Biochemist: Which surface of the target does the binder cover? The target is a DUF4926 domain-containing protein from an unclassified Chamaesiphon, possibly just one domain of it.

Target sequence: MKNPELFDVIELLIDLPAHSLCAGDRGAICEEYGNSQYEVEFTNSDGESIALVALSIDSFVIVWRSASKTWVPIAEKIQAILSALPEDNLSKVFEFARSVHNERISA

Starting binder, a 93-residue minibinder: SIEERIRELARAVDRAAREAGLDPRRVDVKADPEALNYAEEILRDIREALSRMSPKGGTQIIDVEVAGREFIVGIFLHRRDLRVVIKRADDSQ

Computed backbone of the complex, before any changes:
């Protein structure tokens, strides 16, 4: 995964119940702390602030890059997630991908 | 001196936020030093963005072009803590 930068939009990969946040929630990076730590402001569907949280790079994926103003392609997001997974988890991902391929035929 | 100019910009942002009805408890401004040379122009765009911001908070990321230079400005409001970050866009083709 390319390094997160100020103003990038990220998507959580984990639940953060202490902040009432779930995996899939999105926020914008407002500060870089170094050591792969970032401060992120999360907003609801109305654009209102719901949380300000310090996060490790391992807990999110970049979905929109502010420098280029482009959405991150789904394949790149998947690759970023996979790069941190152990072999057992990668095998599960492969099995799911095969299942989705078969579902394409069934739908 | 850079620190003094940032504090001046923070006070101006605080005034603009209050004029917009946001009433922040704390205003923090971080800016690339070059941005301080164009503070009045950048502040004009910040004021406009603050006028659109909900008192319940939110995030706005805006582009400001002045004197052939581009800056990216992040405006973050959470529980009346207002943070403004100004960074020179280094993108020259």

Structural biologist: It covers a patch of strands and adjoining loops. The target's F7, I29 and C30 offer nonpolar surface, with acidic E31, E39, E41 and E48 and basic K69 around them. Every structure and every claim about binding here is computed, not measured.

Biochemist: Each mutant is compared with the parent, the best design so far. What does G58→H do in the binder?

Structural biologist: G58 sits in a loop, grazing the target's E41, T43, G47, E48 and S49. The mutant ranks lower and has no reliable pose. There may be little room for a side chain, or the loop may need glycine's flexibility.

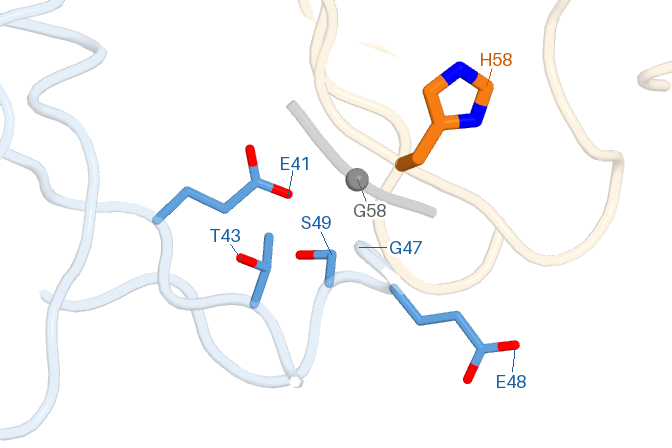
G58→H near target E41, T43 and E48, with the old residue gray, the new one orange and the target blue. Only one of the repeated predictions is pictured each time, with dashes for its possible hydrogen bonds; only those that persist from model to model count as bonds in the text.

Biochemist: And K30→E + V85→I?

Structural biologist: The binder's K30, on strand 1, forms a salt bridge with target E31, while V85, on strand 4, rests against target F7. Predicted affinity decreases, and the docking becomes uncertain. Putting acid opposite acid is a plausible cause, but the two mutations are not separated.

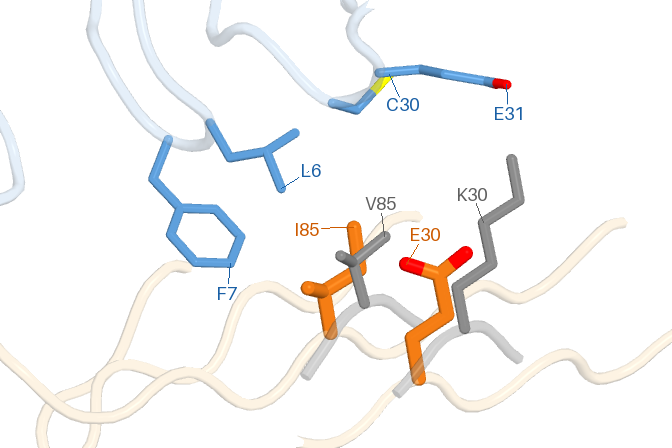
K30→E + V85→I with target L6, F7, C30 and E31.

Biochemist: What about T59→S?

Structural biologist: T59, on strand 2, hydrogen-bonds to the target's E41. The mutation is predicted to destabilize the complex, leaving no dependable pose. Serine keeps a hydroxyl but lacks the methyl, so that group alone seems insufficient. Bulk or strand preference may matter.

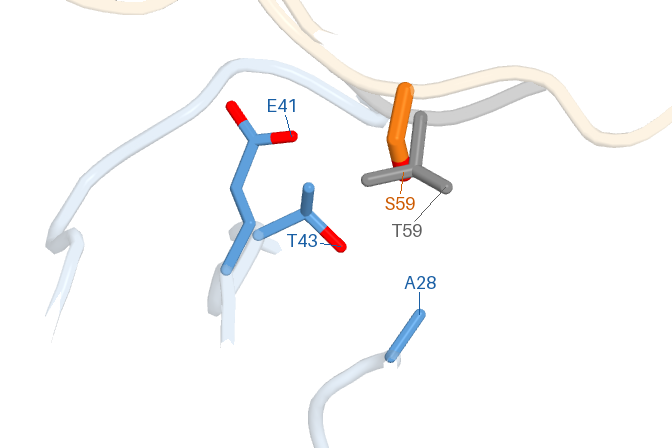
T59→S beside target A28, E41 and T43.

Biochemist: How does H78→Y fare?

Structural biologist: H78, on strand 3, hydrogen-bonds to the target's S49 and lies against A51 and L52. This mutant ranks lower, with no clear placement on the target. Tyrosine is longer and may be unable to combine that hydrogen bond with the same packing.

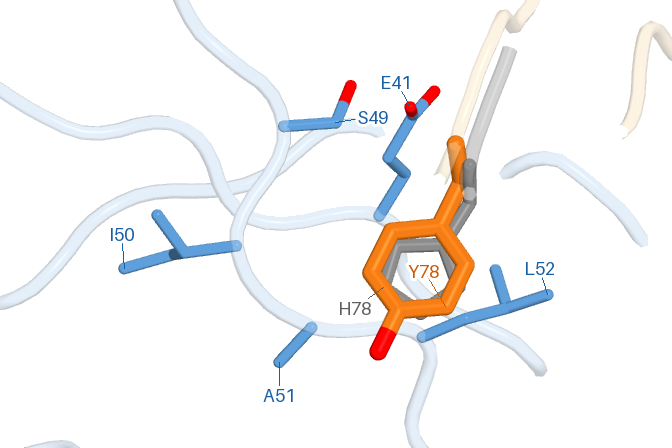
H78→Y with target S49, A51 and L52.

Biochemist: Take K56→F + R83→L.

Structural biologist: The loop residue K56 lies against the target's E48. R83, on strand 4, touches target C30 and forms salt bridges with E31 and E39. Predicted affinity decreases, and the binding mode is unresolved. Both mutations remove a positive charge beside acidic residues, so either could be responsible.

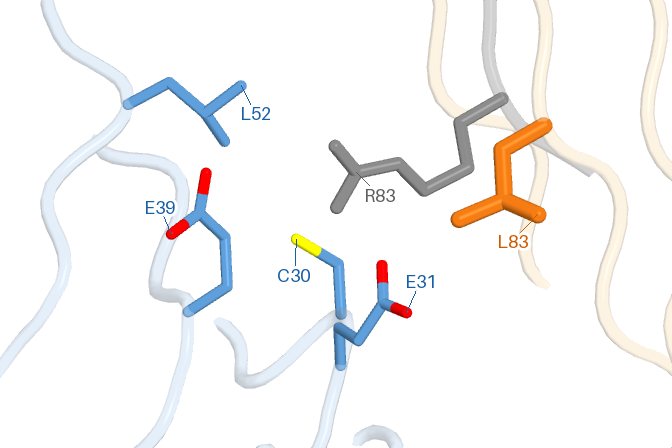
R83→L near target C30, E31 and E39.

Biochemist: What happens with G58→V + E70→R?

Structural biologist: G58 skims the target around E41 and E48, and E70, on strand 3, only brushes target K69. Together the mutations are predicted to destabilize the complex, and no trustworthy pose emerges. Valine could crowd the loop, as histidine may have done, or arginine could repel K69.

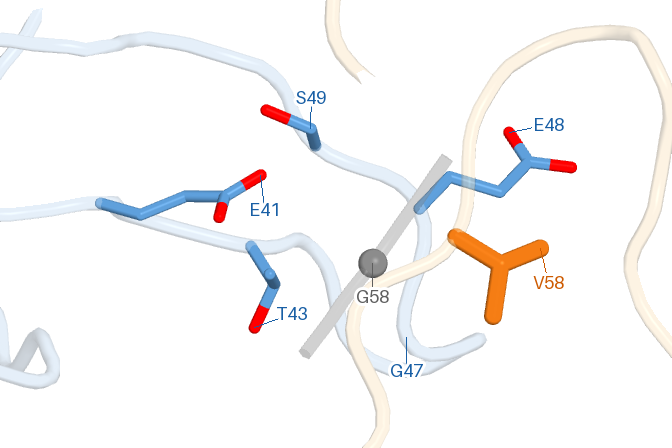
G58→V beside target E41, T43, G47, E48 and S49.

Biochemist: And E70→T on its own?

Structural biologist: That replaces the glutamate at the fringe of target K69. The mutant ranks about level with the parent, which stays. Threonine makes no lasting contact with the target, suggesting that the acid here contributes little.

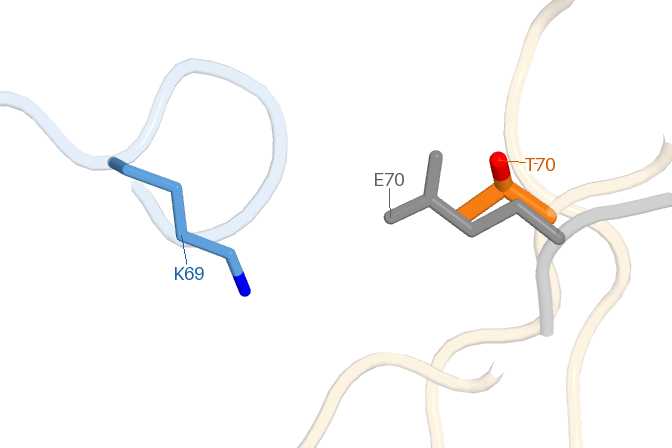
E70→T near target K69.

Biochemist: What of G58→Y + H78→K?

Structural biologist: These replace the glycine skirting the target's E48 loop and the histidine that meets S49, A51 and L52. The mutant ranks lower and cannot be docked with confidence. Each position has already given a loss when changed alone, so both mutations may contribute.

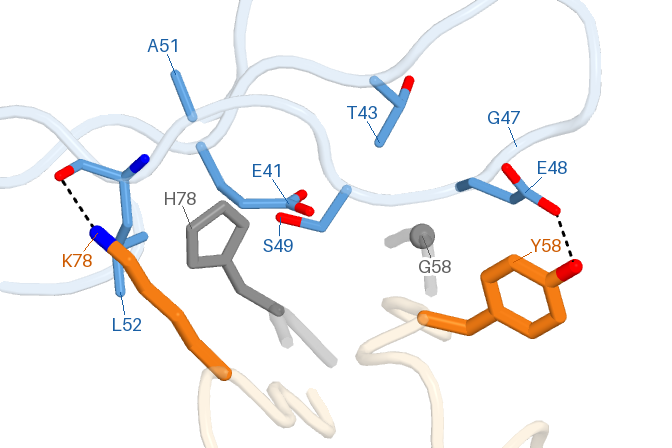
G58→Y + H78→K with target E41, E48, S49, A51 and L52.

Biochemist: How about E34→D + I72→E?

Structural biologist: E34, in helix 2, has no persistent target contact, and I72, on strand 3, leans on target F7. Predicted affinity increases, and this mutant becomes the parent. E72 still touches F7, but also packs against and hydrogen-bonds to S66 and forms a salt bridge with K69. The binder's K87 now meets F7 too, while D34 makes no steady contact.

Glutamate plausibly suits this border, with its methylenes against the ring and its charge reaching polar neighbors. The contacts point to E72, although neither mutation appears alone.

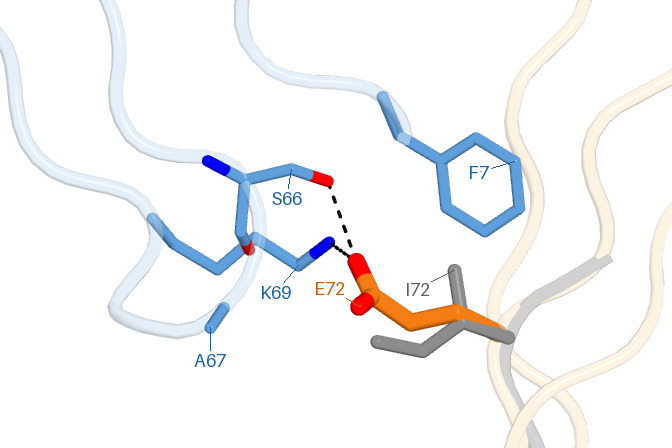
I72→E with target F7, S66, A67 and K69.

Biochemist: From that parent, what does E72→V + F76→H do?

Structural biologist: E72 links the target's F7, S66 and K69, while F76, on strand 3, covers F7, I29, C30 and E41. The mutant ranks far lower, without a credible pose. Valine cannot make the polar contacts, and histidine brings polarity to a largely nonpolar patch. Their shares of the loss are unknown.

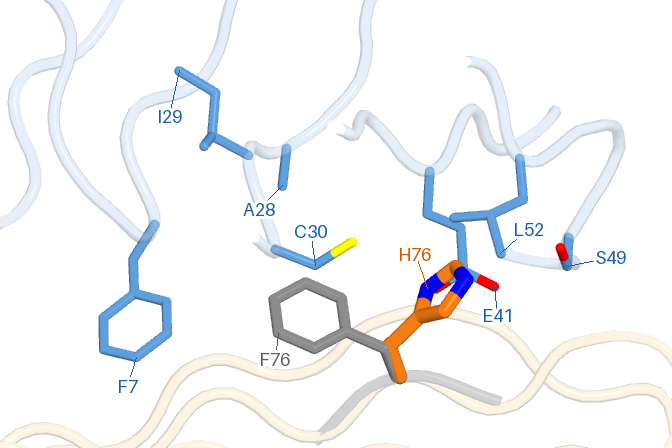
F76→H laid onto the parent's pose, with target F7, I29, C30 and E41.

Biochemist: And E72→D + R83→H?

Structural biologist: E72 reaches the target's S66 and K69 beside F7. In this parent, R83 touches target C30 and pairs with E31. Predicted affinity decreases sharply, and the pose is indeterminate. Aspartate keeps the charge but has less reach, while histidine is shorter than arginine and mostly neutral. Either might break a salt bridge.

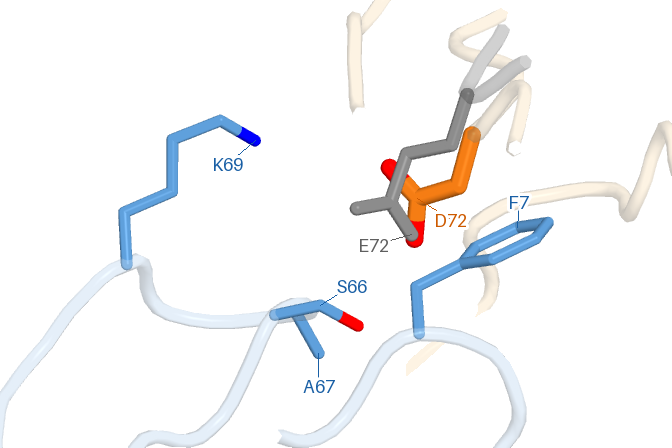
E72→D near target F7, S66 and K69.

Biochemist: What does K56→L give?

Structural biologist: K56 rests against the target's E48. This single mutation is predicted to destabilize the complex severely, with no convincing pose left. Leucine could offer packing, so lysine's charge or flexibility probably matters near this acidic loop, even without a modelled salt bridge. That also fits the earlier mutant carrying phenylalanine here.

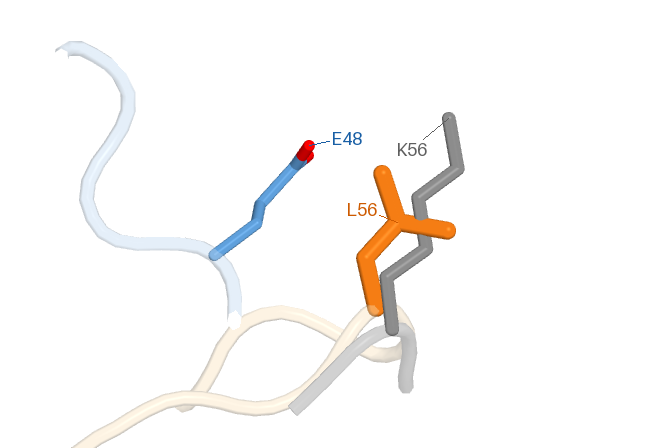
K56→L laid onto the parent's pose, beside target E48.

Biochemist: What about V85→R?

Structural biologist: V85 makes a nonpolar contact with target F7. Predicted affinity increases greatly, making this the new parent. R85 keeps the F7 contact and adds a salt bridge with target E31. Arginine seems long enough to lie along the ring and still deliver its charge to the acid, which neither valine nor isoleucine can do.

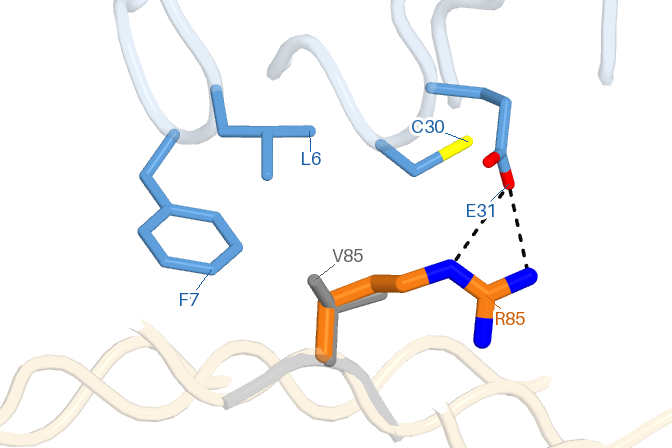
V85→R with target L6, F7, C30 and E31.

Biochemist: And R79→K?

Structural biologist: R79 is in a binder loop, with no sustained target contact. Predicted affinity is essentially unchanged, so the parent is kept. Lysine also fails to engage the target and preserves the charge, which probably explains the indifference.

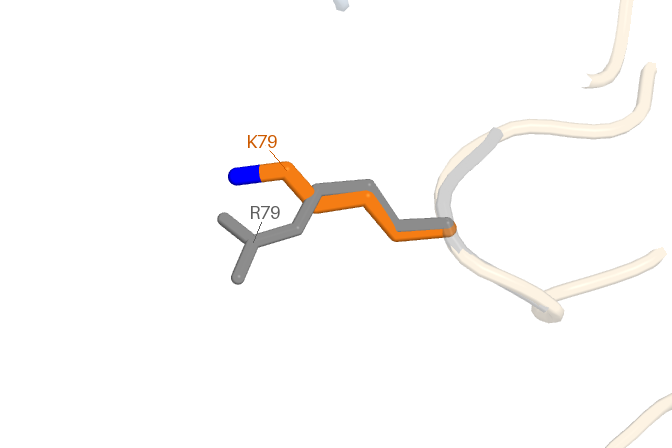
R79→K, with no target residue close enough to draw.

Biochemist: How does T59→Y do?

Structural biologist: T59 still supplies its hydrogen bond to target E41. The mutation is predicted to stabilize the complex and is carried forward. Y59 gives up that bond and packs against the target's A28, E41 and T43. The backbones of binder G58 and L77 now hydrogen-bond to E41, and F76 trades its E41 contact for A28.

The ring appears to fill space that threonine leaves open, while the backbone satisfies the acid. Taken with the serine result, this suggests that packing matters more here than a small hydroxyl side chain.

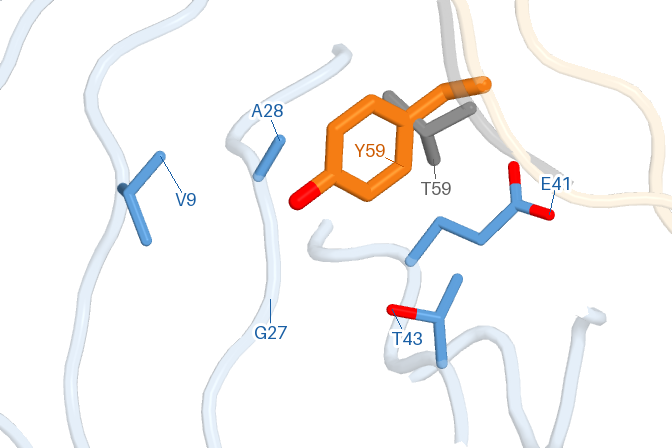
T59→Y with target A28, E41 and T43.

Biochemist: What happens with F76→Q?

Structural biologist: F76 now lies across the target's F7, A28, I29 and C30. The mutant ranks much lower and has no well-defined pose. A flexible amide is probably a poor substitute for a phenyl ring on this nonpolar surface, consistent with the mutant that carried histidine here.

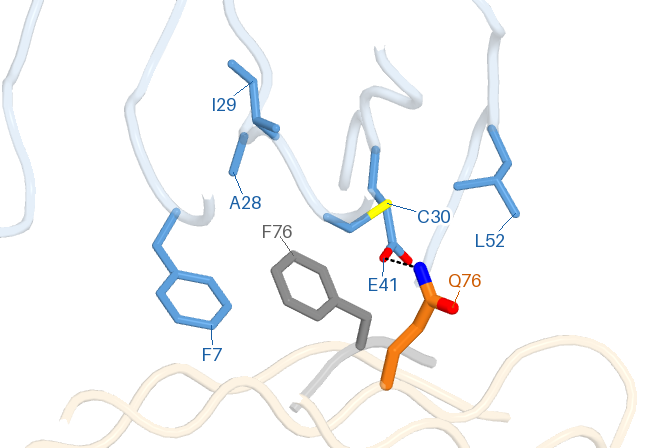
F76→Q near target F7, A28, I29 and C30.

Biochemist: Which design is best overall?

Structural biologist: The one carrying E34→D + T59→Y + I72→E + V85→R. It ranks far higher than the start, and its interface is predicted with confidence.

Final binder: SIEERIRELARAVDRAAREAGLDPRRVDVKADPDALNYAEEILRDIREALSRMSPKGGYQIIDVEVAGREFEVGIFLHRRDLRVRIKRADDSQ

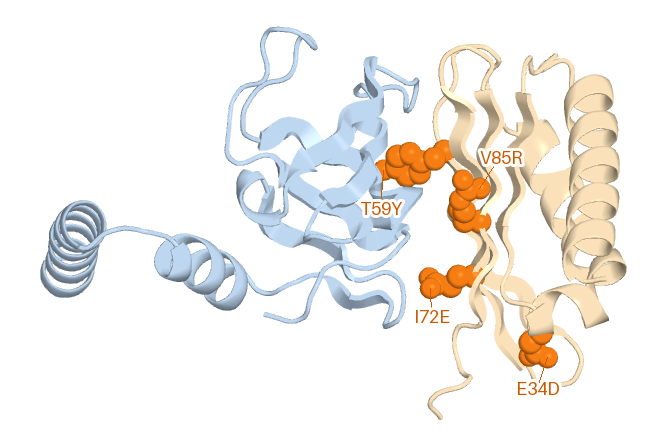
The final complex, with the target pale blue, the binder pale orange and side chains that differ from the start as orange spheres.

Biochemist: So what does this target want from a binder?

Structural biologist: The predictions favor a nonpolar center bordered by long, complementary charged side chains. At the center, the binder's F76 covers the target's F7, A28, I29 and C30, with I61 also against F7. A second aromatic, Y59, packs over target A28, E41 and T43.

Around target F7, the favored residues combine packing with a salt bridge: binder E72 reaches K69, R85 reaches E31, and K87 reaches E5. The binder's K30 and R83 also pair with target E31, R83 with E39, and D63 with K69, though their individual contributions are not isolated.

Along the target's E48 and S49 loop, the predictions favor lysine at binder position 56, glycine at 58 and histidine at 78, with backbone hydrogen bonds to E41 and S49. Positions 70 and 79 tolerate threonine and lysine, respectively, without gain.

The predictions argue against polar replacements for F76, a hydrophobic residue at 56, bulk at 58, serine at 59 and tyrosine at 78. Shortening or removing the charged side chains at 72 and 83, or reversing the charge at 30, also looks unfavorable, although that evidence comes only from paired mutations.